# Editing a helical minibinder against HspQ

This site on heat shock protein HspQ from Verrucomicrobiota mixes aromatic and aliphatic side chains with charged loops and exposed backbone. A binder must cover the nonpolar surface while accommodating the polar groups around it. All structures and outcomes here were computed, and none was tested experimentally.

Target sequence: MTLRFEPGDLVHHRLYGYRGVVVSHDPYCMAGETWYQSNKTQPVKEQPWYHVLVHDSGGLSTYVAQSNLEPDESGVPINHPRIGCYFAAFKDGRYILNDHHSGSCSI

Starting binder, 72 residues: SEEERALERFIRFMARIMRRLLRGEPIEAPGMREKVARVVRRFFREAGLSIAQMTHEEFELLIDRIMEALRQ

Structure prediction before any mutation:
């Protein structure tokens, strides 16, 4: 399926309502079957799945199917301790990746 | 401490999740604490958080704090 989001995009979860920022994606669910079966929604595996830093959560990250995400148009930055690991700036409602390589944490 | 601030943020976060999922159901309704505990356990699993490092007493205290936050 076509990617709807790229690293730096703000999103929110349809079911749980939390906000976050995308840091990476996979073309399909790469998680193990046991983990997948434990999910309440059990989204289709054959779609993009995203790693998300969760806003104002005390530092959580989640792994979420494209079908469970919506664009977040709020323009409000994400409060997460690992933002600086992936992003250099926040501009026009989205985060700008560190411009040298794929995201890596230097802290 | 930073750990205490992170825990407080997490508790407030879980309360926001629960408010959305409860859809206005009264926090004092029968069985509500058990319902909150079930949702918290499922969310931990989906987020990759281990409950195995948490004693029964620690988990019950966490649920109590989430319930308290829901009343506010």
């Amino acid at each position: 399926m076509t990617l709807r989001f790229e690293p730096g995009d703000l999103v929110h979860h349809r079911l749980y309502g939390y906000r976050g920022v995308v840091v990476s994606h996979d073309p399909y669910c790469m998680a193990g079957e046991t983990w997948y079966q434990s999910n309440k929604t059990q989204p289709v595996k054959e779609q993009p799945w995203y790693h998300v830093l969760v806003h104002d959560s005390g530092g959580l990250s989640t792994y979420v199917a494209q079908s469970n995400l919506e664009p977040d148009e709020s323009g409000v930055p994400i409060n997460h301790p690992r933002i600086g690991c992936y992003f250099a700036a926040f501009k026009d409602g989205r985060y700008i990746l560190n411009d040298h390589h794929s995201g890596s944490c230097s802290i | 401490s930073e750990e205490e601030r992170a825990l407080e943020r997490f508790i407030r976060f879980m309360a926001r999740i629960m408010r959305r999922l409860l859809r206005g159901e009264p926090i004092e309704a029968p069985g509500m604490r058990e319902k909150v505990a079930r949702v918290v356990r499922r969310f931990f699993r989906e987020a990759g958080l281990s409950i195995a490092q948490m004693t029964h007493e620690e988990f019950e205290l966490l649920i109590d704090r989430i319930m308290e936050a829901l009343r506010q």

Initially, binder helix 1 laid F10, F13, I17 and L21 across target Y16, Y18, V54 and L60. Helix 2 added F43 to that patch and reached target W35 and K40. Below, residues belong to the binder unless marked as the target's.

## R42W+E46F

R42W+E46F greatly weakened predicted binding. In helix 2, E46 had hydrogen-bonded to target Y16 and the target K40 backbone, whereas F46 only lay against target W35. W42 lost the arginine's packing against target K40. Aromatic bulk may have suited this polar edge poorly, though neither edit was isolated.

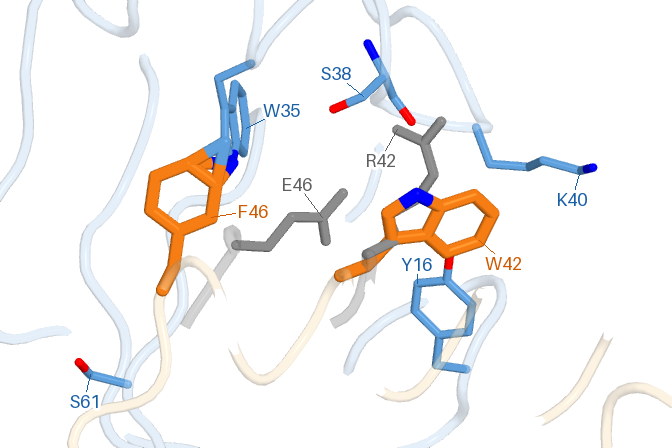
R42W+E46F near target Y16, W35 and K40, with the old binder laid onto the new pose (old side chains gray, new orange, target blue). These views use one predicted model apiece and draw its polar contacts as dashes; the text counts only contacts that most of the models share.

## R9Q+R45I

When R9Q+R45I was introduced into the running best, modelled binding held steady. Q9 in helix 1 rested against target G58, and the salt bridges from R9 and R16 to target D56 disappeared, suggesting they were dispensable. I45 kept the backbone hydrogen bond to target W35.

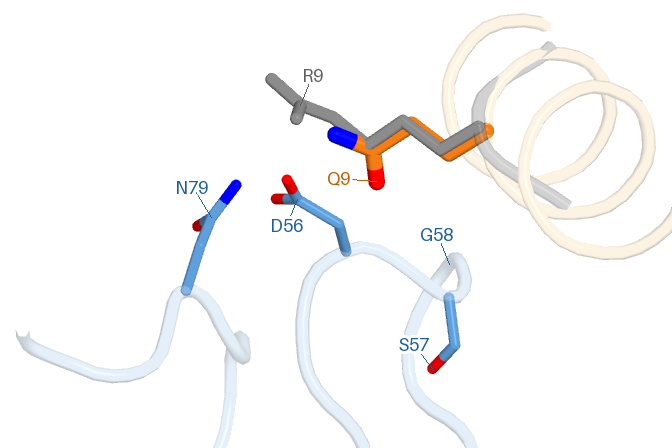
R9Q beside target D56, S57 and G58.

## F13Y+L21K

F13Y+L21K gave a far worse predicted binder. F13 had nestled among target Y18, V54, S57 and L60, and L21 against target Y16. The variant could not be placed reliably, so a penalty for burying a hydroxyl or a charge remained conjecture.

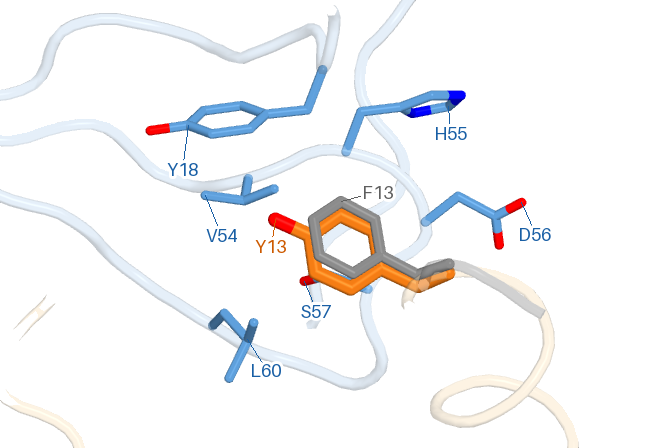
F13Y laid onto the earlier pose, near target Y18, V54 and L60.

## R9N+L21V

The R9N+L21V variant looked like a worse binder than the running best in the model. The salt bridges to target D56 were lost, and V21 only grazed target Y16. Since R9Q+R45I had shed those bridges harmlessly, the shorter side chain at 21 was the likelier cause.

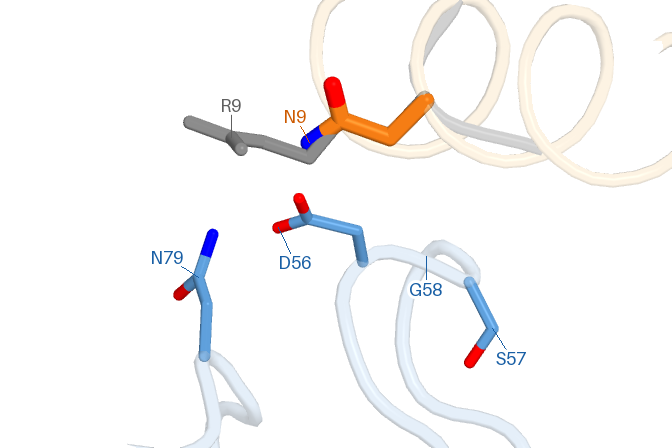
R9N beside target D56, S57 and G58.

## R42N+R45T

R42N+R45T left predicted binding about as it was. N42 scarcely reached target K40, against which arginine had packed, while T45 preserved the contacts with target W35 and S38. Neither arginine appeared essential.

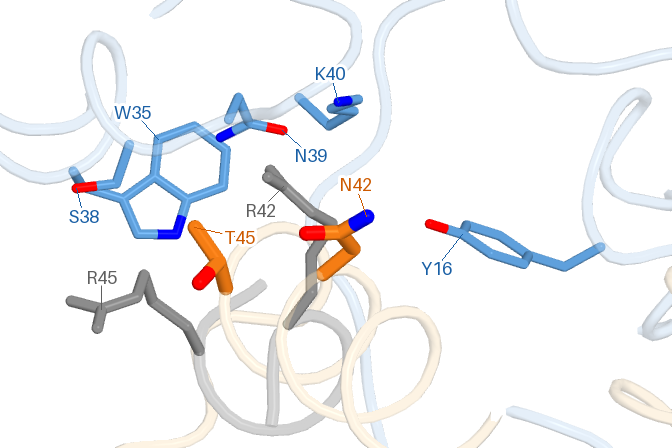
R42N+R45T near target W35, S38 and K40.

## R45L+E46I+L49W

With R45L+E46I+L49W in the running best, computed binding held steady. I46 exchanged the glutamate's hydrogen bonds for packing against target T62. L45 kept its backbone bond to target W35, and loop residue W49 covered target L60 as leucine had. Nonpolar contact may have offset the polar losses.

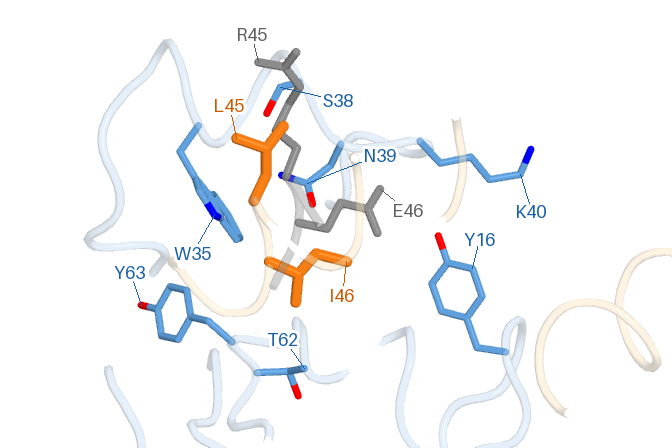
R45L+E46I near target Y16, W35 and T62.

## R23P+R42D

R23P+R42D yielded a better predicted binder and became the running best. D42 still packed against target K40 and added a salt bridge to it, plausibly replacing charge repulsion with attraction. Position 23 had no lasting target contact, but proline might have stiffened its loop, so the credit could not be assigned.

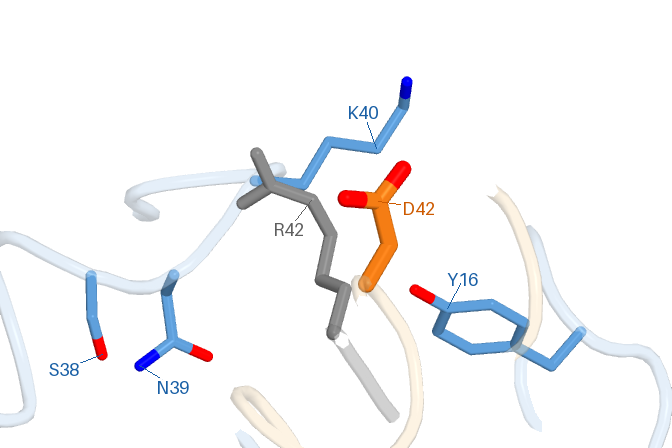
R42D beside target N39 and K40.

## V39I+R45I

The V39I+R45I variant was predicted to bind neither better nor worse than the running best. Position 39 in helix 2 stayed off the interface. I45 retained packing against target S38 and the bond to target W35, which, coming from the backbone, needed no arginine.

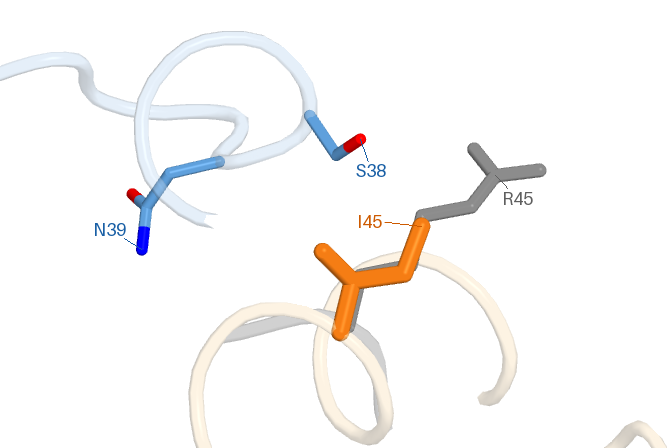
R45I beside target S38 and N39.

## R9F+R20W

R9F+R20W sharply weakened modelled binding. F9 gave up the salt bridge to target D56 and merely brushed that loop. W20 in helix 1 kept the hydrogen bond to the target L15 backbone but lost that to target R14. Unlike arginine, tryptophan is poorly equipped to bridge neighbouring carbonyls, which may have contributed.

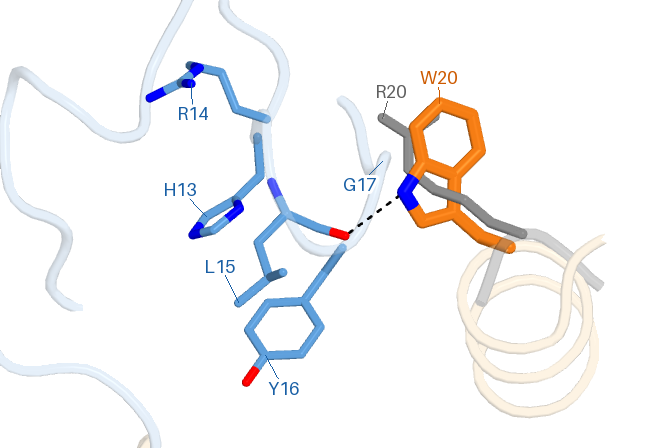
R20W near target R14, L15 and Y16.

## R12V+F13P+F43Y

When R12V+F13P+F43Y was introduced, predicted binding declined steeply, and no dependable pose emerged. R12 had lacked stable target contacts, but F13 and F43 had both covered target Y18 and L60. Proline probably disrupted helix 1, although the other edits could also have mattered.

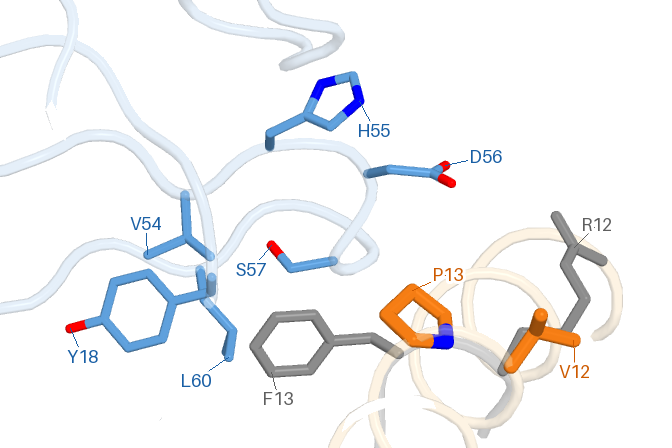
R12V+F13P laid onto the earlier pose, near target Y18, V54 and L60.

## R9Q+V40A+F44M

R9Q+V40A+F44M made a better binder in the prediction and was carried forward alongside R23P+R42D. Q9 again met target G58 as the salt bridges to target D56 vanished. Positions 40 and 44 in helix 2 had no persistent target contact before or after. Because R9Q+R45I had been neutral, altered packing within the binder may have helped; the contacts alone did not explain the gain.

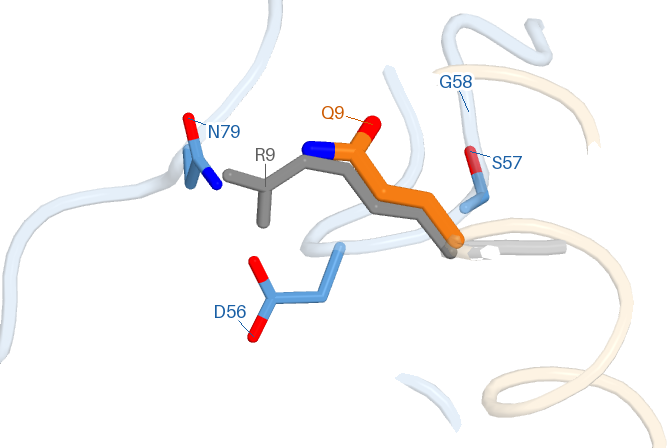
R9Q near target D56, G58 and N79.

## F13L+R45I+T55S

The F13L+R45I+T55S variant looked level with the running best in computed binding. Of the phenylalanine's broad contacts, L13 kept only target S57, while Q9 and E46 gained hydrogen bonds to target G58 and T41, respectively, perhaps in compensation. I45 behaved as before, and loop position 55 remained outside the interface.

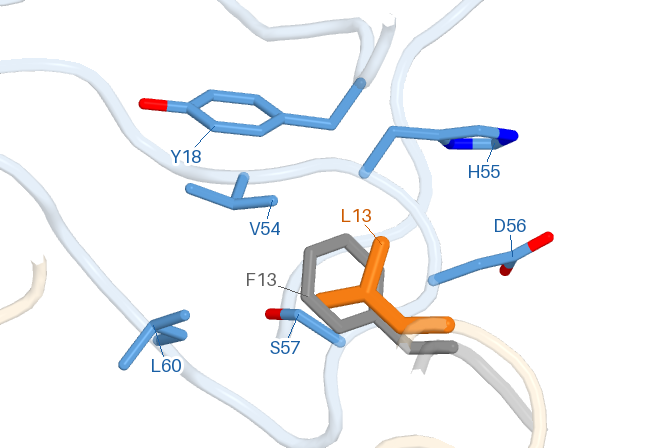
F13L near target Y18, S57 and L60.

## F10M+E46R

F10M+E46R weakened predicted binding severely. M10 still packed against target L60. R46 hydrogen-bonded to target Y16 and T41 but lost the glutamate's contacts with target W35 and N39. A long, positive side chain near target K40 may have cost more than the new bonds returned.

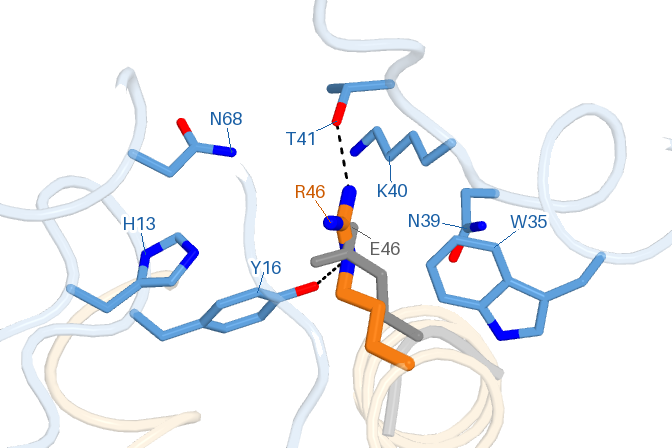
E46R near target Y16, K40 and T41.

## R45I+L49I+E58A

When R45I+L49I+E58A entered the running best, expected binding stayed about the same. I49 took over the leucine's contact with target L60, consistent with their similar chemistry. Contacts at 45 were unchanged, and position 58 in helix 3 did not engage the target.

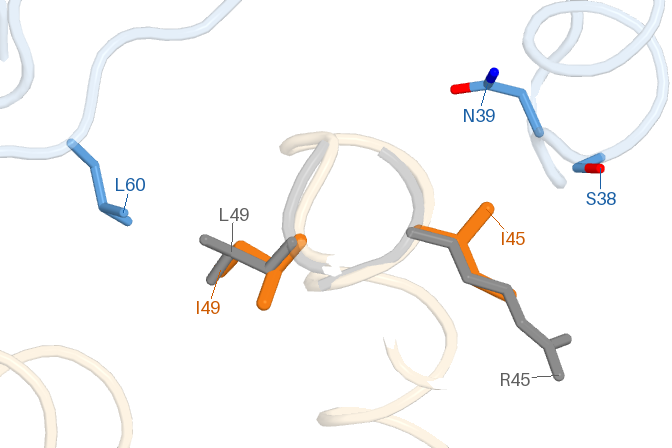
R45I+L49I near target S38, N39 and L60.

## A6T+F43Y+E46D

A6T+F43Y+E46D produced a much poorer modelled binder. T6 pressed closer to target G58, and D46 formed hydrogen bonds with target Y16, N39 and K40. However, Y43 lost target L60, and I17 lost target Y16. The added polar bonds apparently could not make up for disturbed nonpolar packing, though no single edit could be blamed.

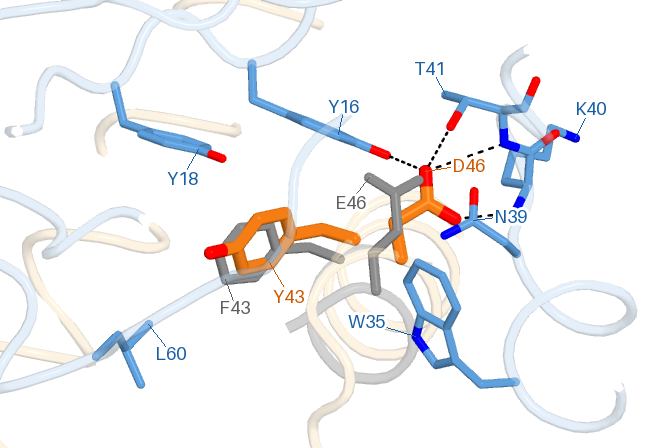
F43Y+E46D near target Y16, Y18, K40 and L60.

## I11V+E28D

The I11V+E28D variant was predicted to bind much like the running best. Each edit shortened a side chain while preserving its character, and neither position 11 in helix 1 nor loop position 28 held a stable target contact.

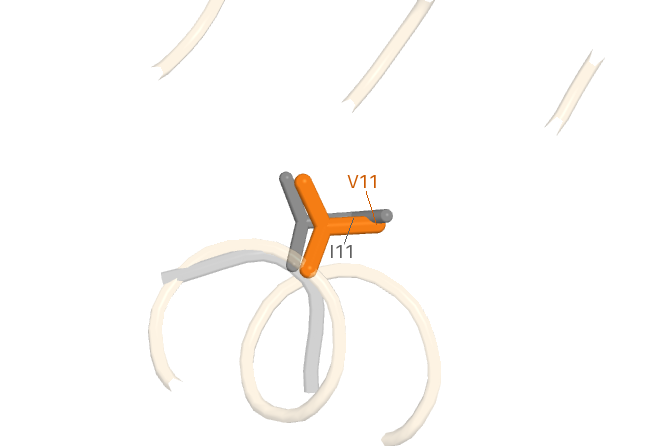
I11V, with no target residue close enough to draw.

## A29G+E58A+I66T

A29G+E58A+I66T left computed binding essentially unchanged. Loop position 29 and helix 3 positions 58 and 66 lay outside the interface before and after, which probably explained their tolerance.

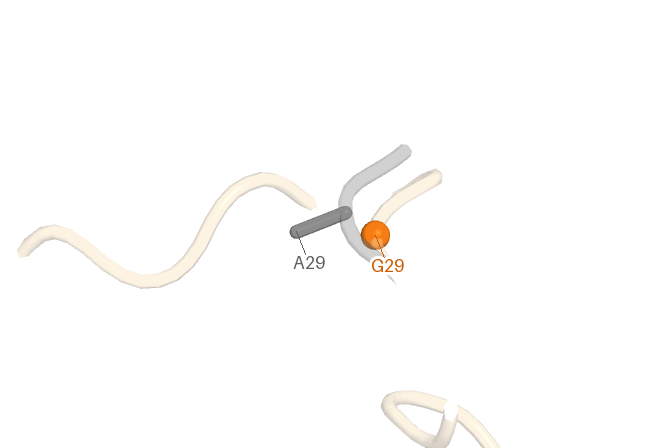
A29G, with no target residue near enough to show.

## F13I+I17N

When F13I+I17N was introduced, predicted binding fell drastically and the pose became uncertain. F13 had spanned the patch around target Y18 and V54, and I17 had rested on target Y16. A β-branched residue at 13 and a polar amide at 17 may together have spoiled the nonpolar face of helix 1.

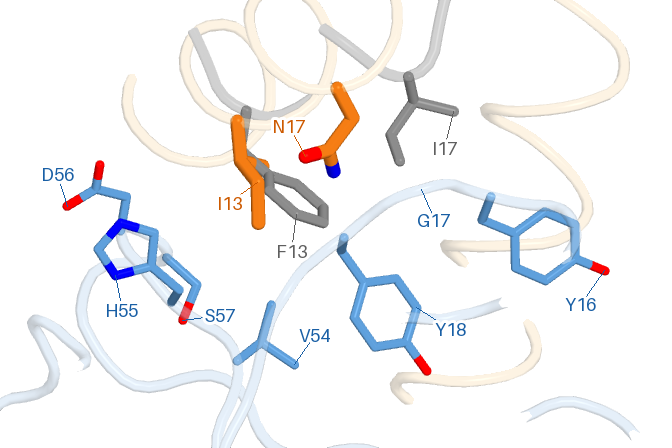
F13I+I17N near target Y16, Y18 and V54.

## The resulting design and the target's preferences

The best design overall carried R9Q+R23P+V40A+R42D+F44M. It was predicted to bind far better than the start, with a confidently modelled interface.

Final sequence: SEEERALEQFIRFMARIMRRLLPGEPIEAPGMREKVARVARDFMREAGLSIAQMTHEEFELLIDRIMEALRQ

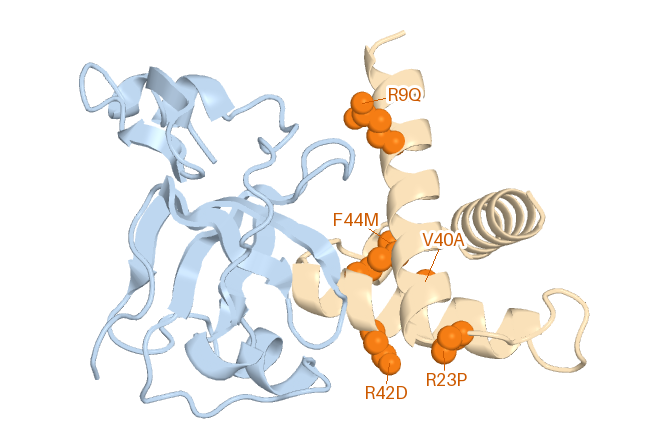
The whole final complex, with the target pale blue, the binder pale orange and side chains differing from the start as orange spheres.

The predictions favored a nonpolar centre, with binder F10, F13, I17, L21 and F43 covering target Y16, Y18, V54 and L60. Leucine was tolerated at 13, but variants with tyrosine, proline or isoleucine there fared badly, as did those with N17, K21, V21 or Y43, always alongside other edits.

At the rim, they favored arginine at 20 against the target backbone, aspartate at 42 beside target K40, and glutamate at 46. Isoleucine at 46 was accepted in one combination, whereas phenylalanine, arginine and aspartate appeared only in much poorer variants. Position 9 needed no charge, 45 accepted varied side chains, and 49 accepted other hydrophobic ones. Away from the interface, P23, A40 and M44 accompanied the gains. Overall, the predictions favored keeping polar groups out of the centre and positive charge away from target K40.